# Shaping a minibinder for a DUF86 protein

The starting design, a 71-residue minibinder, lays two helices against a largely helical face of a DUF86 domain-containing protein from Chloroflexota.

Target: MGEGVKALDAGYLELIKRLVDRLERLSADSTYAHHASGLRGSLLRNIGHIEAGIEVNTTELDQLVEYGFEILRQAAREIGAKR

Starting design: QEEENEEEEYLRRRIRKAIEEFLWLIPLLQKIEGAEEEDADDDDDVDEIKEIIELWKEYIIVQIRRVARNA

Binder I52, L55 and Y59 cover a hydrophobic patch that includes target L15, F69 and L72, with salt bridges around it. All structures and outcomes here are computed predictions, not measurements.

Each step modifies the template, the best design so far. Target residues are marked "target"; all others are the binder's.

## E51K/L55D

Q: E51 pairs with target R22 and R25, while L55 nestles against target L15, L19 and F69. Does E51K/L55D gain or lose predicted affinity?

A: It loses predicted affinity. K51 merely touches target R22. D55 pairs with that arginine but gives up most hydrophobic contacts. Charge reversal and lost packing probably both contribute.

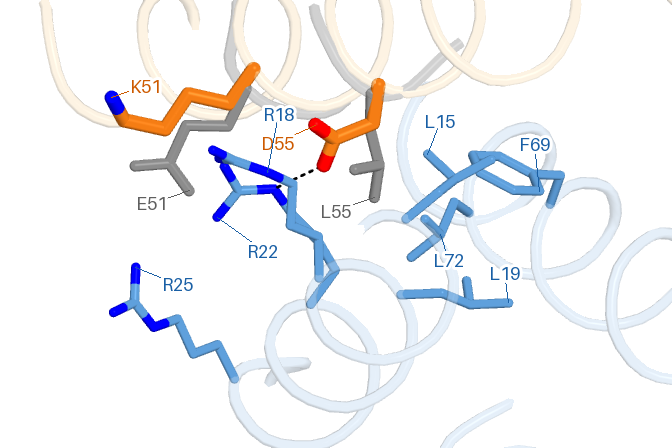
E51K/L55D near target L15, R22, R25 and F69, with old side chains gray, new ones orange and target residues blue. The close-ups each come from a single predicted structure, whose polar contacts are dashed; some don't hold up in repeat predictions, and the text doesn't count them.

## W24F/E48R

Q: W24 rests on target R77, and E48 pairs with target R22. Does W24F/E48R sacrifice modelled binding strength?

A: No, modelled strength is preserved. F24 has no stable contact and R48 keeps only target I79, so the lost interactions seem dispensable here. The template stays.

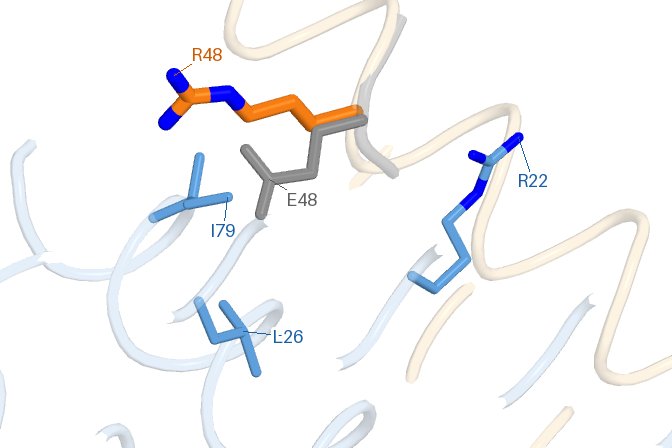
E48R beside target R22, L26 and I79.

## L25F/D45I/R66K

Q: L25 touches target R73, while D45 and R66 pair with target K82 and D62, respectively. Is L25F/D45I/R66K a gain, a loss or neutral for predicted binding?

A: A predicted loss. F25 adds target A76 and K66 keeps its salt bridge, but I45 cannot form one, and R14 loosens against target D62. Those polar losses may be responsible.

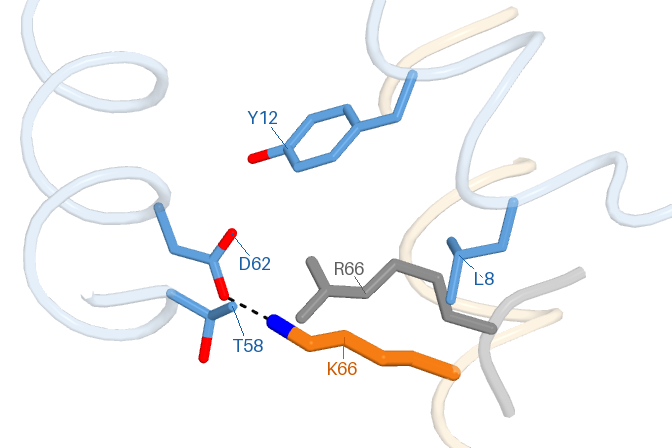
R66K near target Y12 and D62.

## I26V/W56A

Q: I26 has no stable target contact, and W56 lies against target F69 and R73. Is I26V/W56A expected to bind worse than the template?

A: No, it is expected to bind about the same, and is not kept. A56 still touches target F69, and E21 now pairs with target R73. The large ring appears unnecessary.

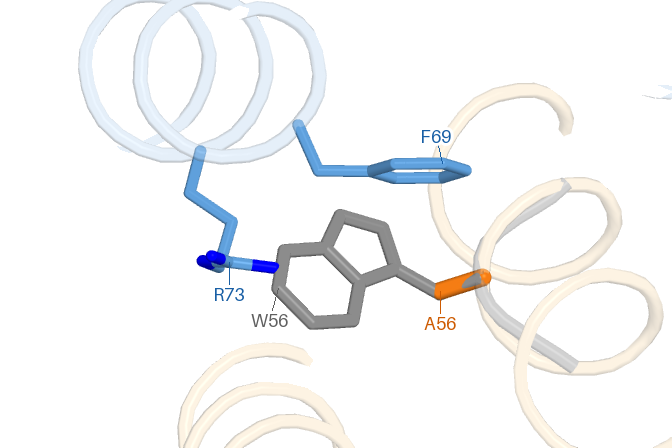
W56A beside target F69 and R73.

## E21R/E48D

Q: E21 sits near the like-charged target E70, and E48 contacts target R22 and I79. Is computed binding diminished in E21R/E48D?

A: No, computed binding is enhanced, and this becomes the template. R21 forms a salt bridge with target E70, despite nearby target R73, while D48 still pairs with target R22. Turning repulsion into attraction plausibly helps, though neither substitution is tested alone.

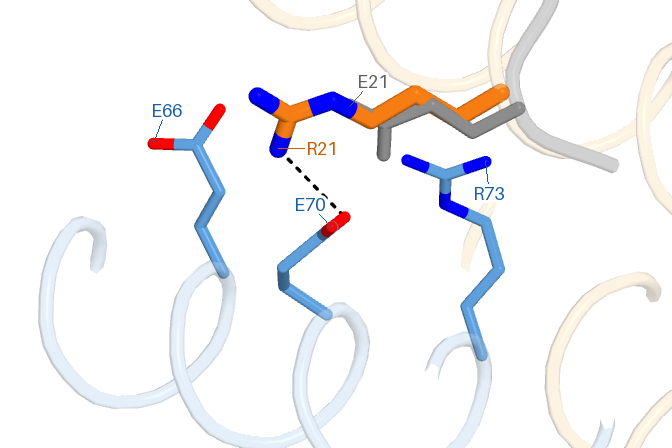
E21R among target E66, E70 and R73.

## Y10R/R14N/W56T

Q: Y10 now only grazes target D62, R14 pairs with it, and W56 contacts target F69 and R73. Does predicted affinity rise or fall with Y10R/R14N/W56T?

A: Predicted affinity rises greatly, and all three enter the template. R10 pairs with target D62 and hydrogen-bonds to target T59. N14 meets target E66, which gains a hydrogen bond from Y59, while T56 hardly reaches the target. Arginine may serve this acidic patch better from position 10, but the credit belongs to the set.

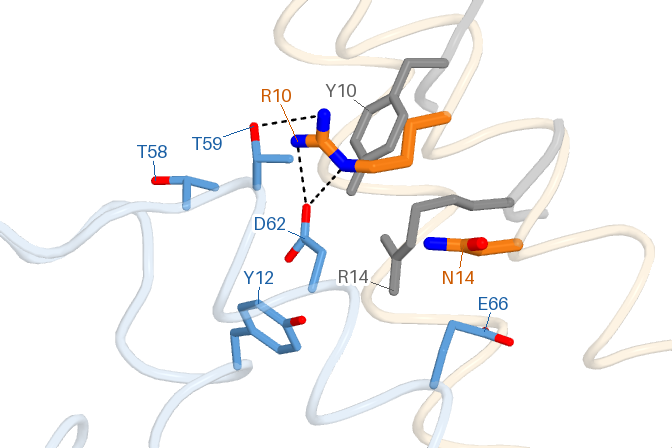
Y10R/R14N near target T59, D62 and E66.

## L25Q/E58K

Q: L25 brushes target A76, and E58 pairs with target R18. Does L25Q/E58K cost modelled binding strength?

A: Yes, modelled strength drops. Q25 makes little contact. K58 reaches target L15 but puts positive charge beside target R18, probably replacing attraction with repulsion.

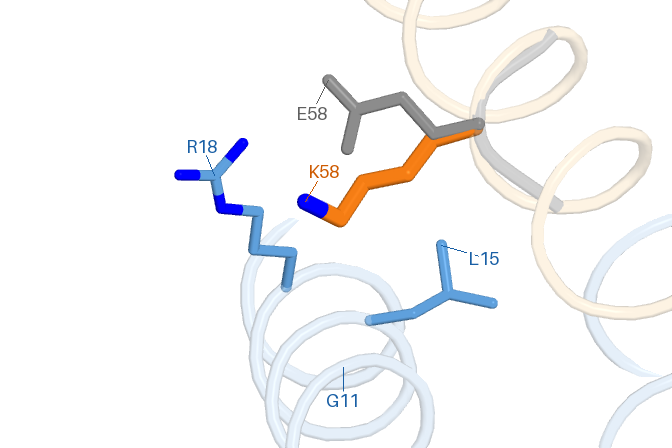
E58K beside target L15 and R18.

## R21Y/E58D

Q: R21 bridges target E66 and E70, and E58 pairs with target R18. Which label fits predicted binding for R21Y/E58D: gain, loss or neutral?

A: A predicted loss. D58 keeps its salt bridge, whereas Y21 only leans on target R73, and R10 leaves target T59. Removing the charge facing two glutamates is the likelier cause.

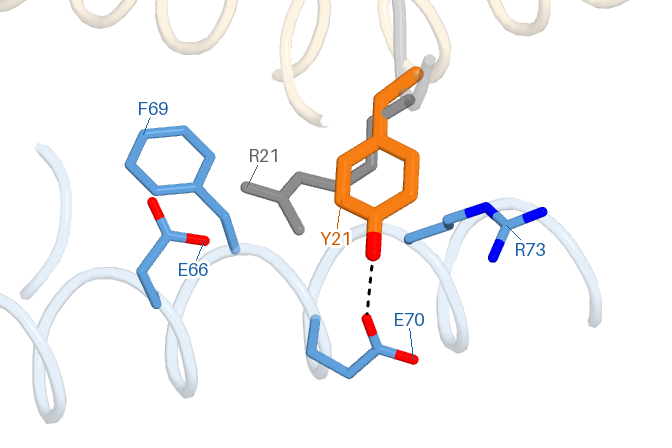
R21Y among target E66, F69, E70 and R73.

## E7K/R66M/R69Y

Q: E7 lacks a stable contact, R66 contacts target Y12 and D62, and R69 skims target D9. Is E7K/R66M/R69Y predicted to be a worse binder than the template?

A: No, predicted binding is similar, and the template stays. K7 and Y69 hold no target residue, while M66 lies against target D9 and Y12. New contacts, including one between D43 and target R83, may offset the lost salt bridge to target D62.

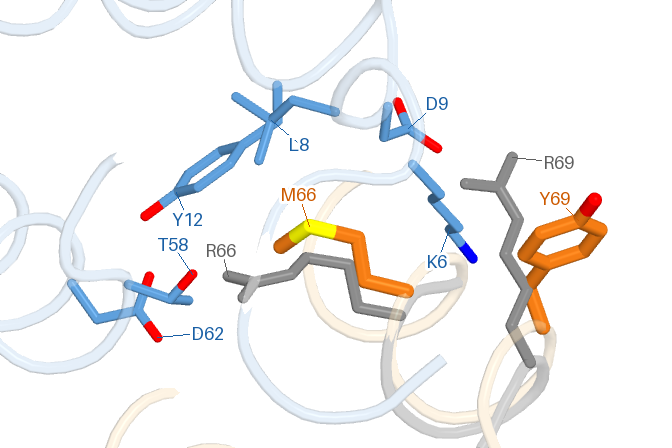
R66M/R69Y near target D9, Y12 and D62.

## D45V/I52N/E58W/R66M

Q: D45 touches target I79, and I52 sits against target R22 and L72. E58 and R66 pair with target R18 and D62. Does D45V/I52N/E58W/R66M diminish computed binding?

A: Yes, computed binding is greatly diminished. Both salt bridges vanish, although W58 meets target E14 and L15. N52 trades packing for a hydrogen bond to the backbone of target L72, probably a poor exchange in a hydrophobic patch.

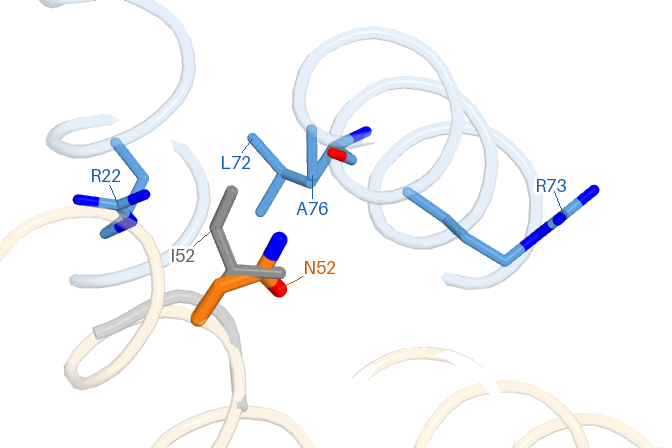
I52N near target R22, L72 and A76.

## R10Y/D45Y/L55Y/R69W

Q: R10 holds target T59 and D62, and L55 fits against target L15, R18 and F69. D45 touches target I79, and R69 grazes target D9. Does R10Y/D45Y/L55Y/R69W gain or lose predicted affinity?

A: It loses much predicted affinity. The binder cannot be placed reliably, so contacts offer no explanation; crowding at position 55 is only a possibility.

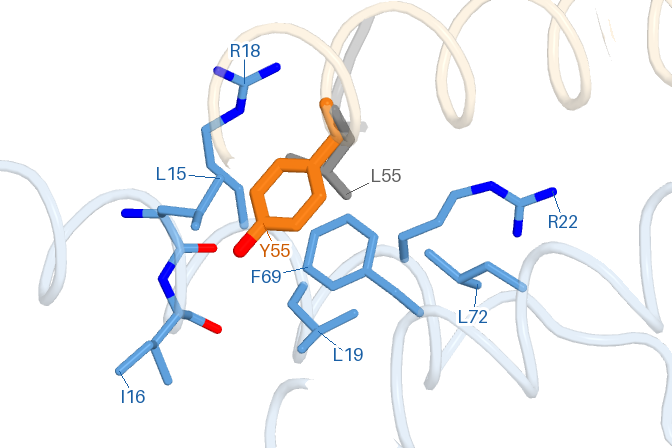
L55Y overlaid on the template's pose, near target L15, L19 and F69.

## R10Y/W24E/I32W/D45Q

Q: R10 engages target T59 and D62, and W24 covers target R73 and R77. I32 meets target G80 and R83, and D45 touches target I79. Does R10Y/W24E/I32W/D45Q sacrifice modelled strength?

A: Yes, modelled strength falls sharply. E24 pairs with target R73, and W32 and Q45 touch target I79, but Y10 makes only glancing contacts. Losing R10's polar bonds and W24's packing may outweigh the additions.

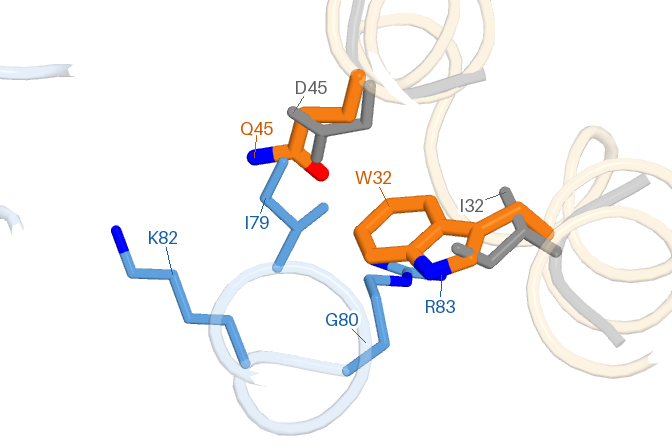
I32W/D45Q near target I79, G80 and R83.

## E7Q/E51K/E58R/Q63V

Q: E51 pairs with target R22 and R25, and E58 with target R18. E7 has no stable partner, and Q63 brushes target Y12. For predicted binding, is E7Q/E51K/E58R/Q63V a gain, a loss or neutral?

A: A large predicted loss. No trustworthy arrangement emerges, but two new positive charges facing an arginine cluster suggest repulsion.

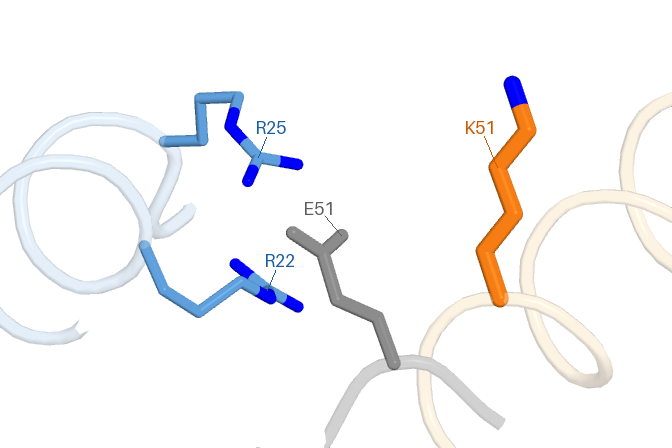
E51K overlaid on the template's pose, beside target R22 and R25.

## F22Y/A35E/E38T/E58F

Q: F22 and E38 lack stable target contacts, A35 skims target R83, and E58 pairs with target R18. Is F22Y/A35E/E38T/E58F expected to bind worse than the template?

A: No, it is expected to bind better, and all four carry forward. E35 pairs with target R83, F58 spreads across target E14, L15 and R18, and Y22 and T38 remain unengaged. The new bridge and packing may together repay the lost bridge. Aromatic character alone is no guarantee, since W58 appears in a much poorer variant.

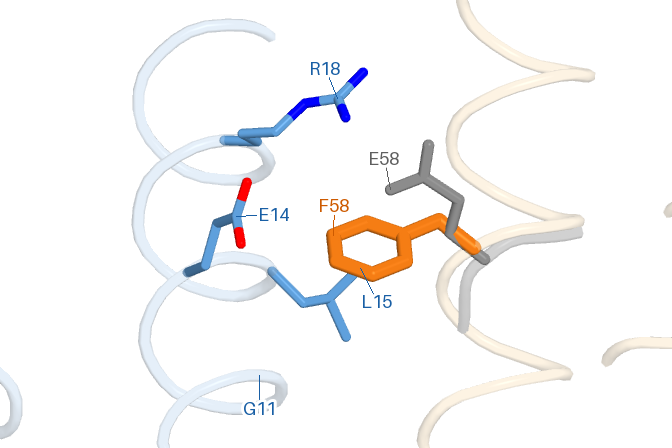
E58F beside target E14, L15 and R18.

## D48W/F58L/Y59L/R66H

Q: D48 and R66 pair with target R22 and D62. F58 covers target E14, L15 and R18, while Y59 contacts target L15, V65, E66 and F69. Is computed binding diminished in D48W/F58L/Y59L/R66H?

A: Yes, computed binding drops steeply. W48 finds hydrophobic partners, including target L26 and L72, but both leucines reach less than the rings they replace. Positions 48 and 66 lose their bridges, and E51 switches to target R18. The damage is probably shared.

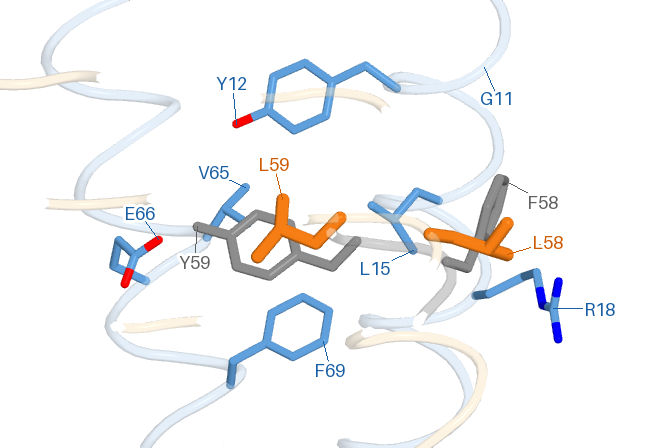
F58L/Y59L near target L15, R18, V65 and F69.

## R10Q/E37L/D45Q/L55I

Q: R10 holds target T59 and D62. E37 grazes target R83, D45 pairs with it, and L55 contacts target L15, R18, R22 and F69. Does R10Q/E37L/D45Q/L55I raise or lower predicted affinity?

A: It lowers predicted affinity greatly. Q10 and L37 have no stable contacts, and Q45 keeps only target I79. I55 remains well packed, so the missing salt bridges seem likelier causes.

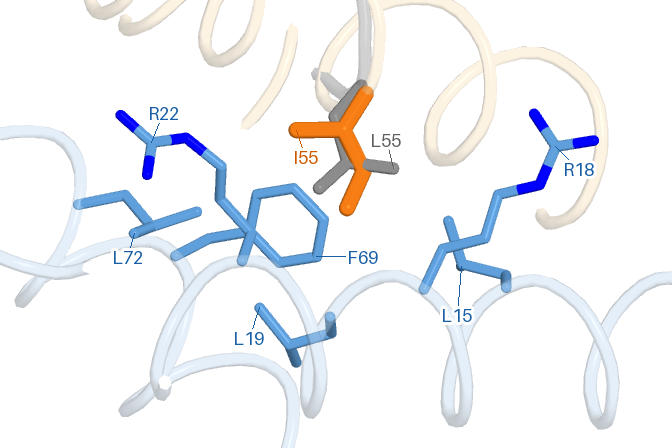
L55I among target L15, R18, L19 and F69.

## K17S/D42A/D44R

Q: K17 brushes target E66, while D42 and D44 lack stable partners. Does K17S/D42A/D44R give up modelled binding strength?

A: Yes, modelled strength declines. Of the new residues, only A42 even grazes the target, at target R83, so direct contacts explain little. The effect may be indirect, as R21 loses its bridge to target E70 and R66 its hydrogen bond to target Y12.

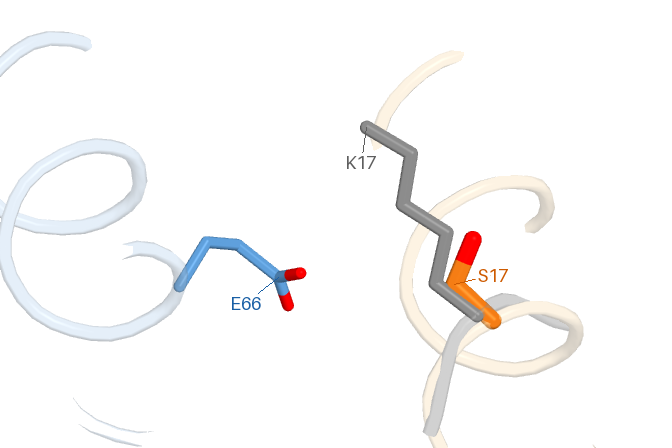
K17S beside target E66.

## What this target wants

The best design carries Y10R/R14N/E21R/F22Y/A35E/E38T/E48D/W56T/E58F. It has a confidently modelled interface and is predicted to bind far better than the start.

Final design: QEEENEEEERLRRNIRKAIERYLWLIPLLQKIEGEEETDADDDDDVDDIKEIIELTKFYIIVQIRRVARNA

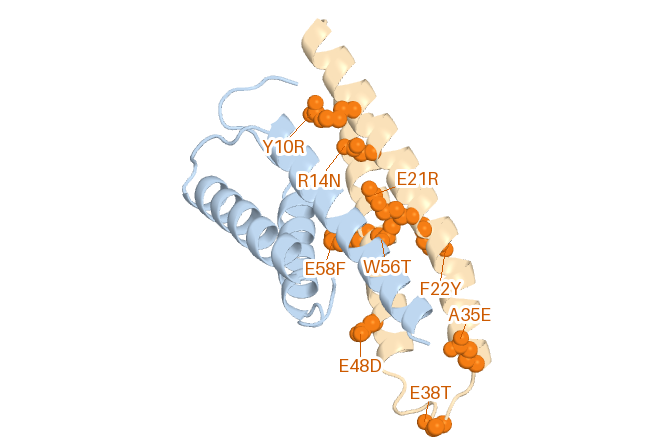
The whole final complex, with the target pale blue, the binder pale orange and substituted side chains as orange spheres.

The predictions favor a hydrophobic center, with aliphatic I52 and L55 and aromatic F58 and Y59 covering the patch around target L15, F69 and L72. Around it they favor complementary charges: R10 facing target D62, R21 facing target E66 and E70, E51 facing target R22 and R25, and E35 and D45 facing target R83. Position 56 tolerates a small side chain.

Because the substitutions come in groups, these individual preferences are inferences. The predictions argue against removing arginine at 10 or 21, placing polar residues at 52 or 55, shrinking the rings at 58 and 59 together, or putting positive charge at 51 or 58 beside the target's arginines.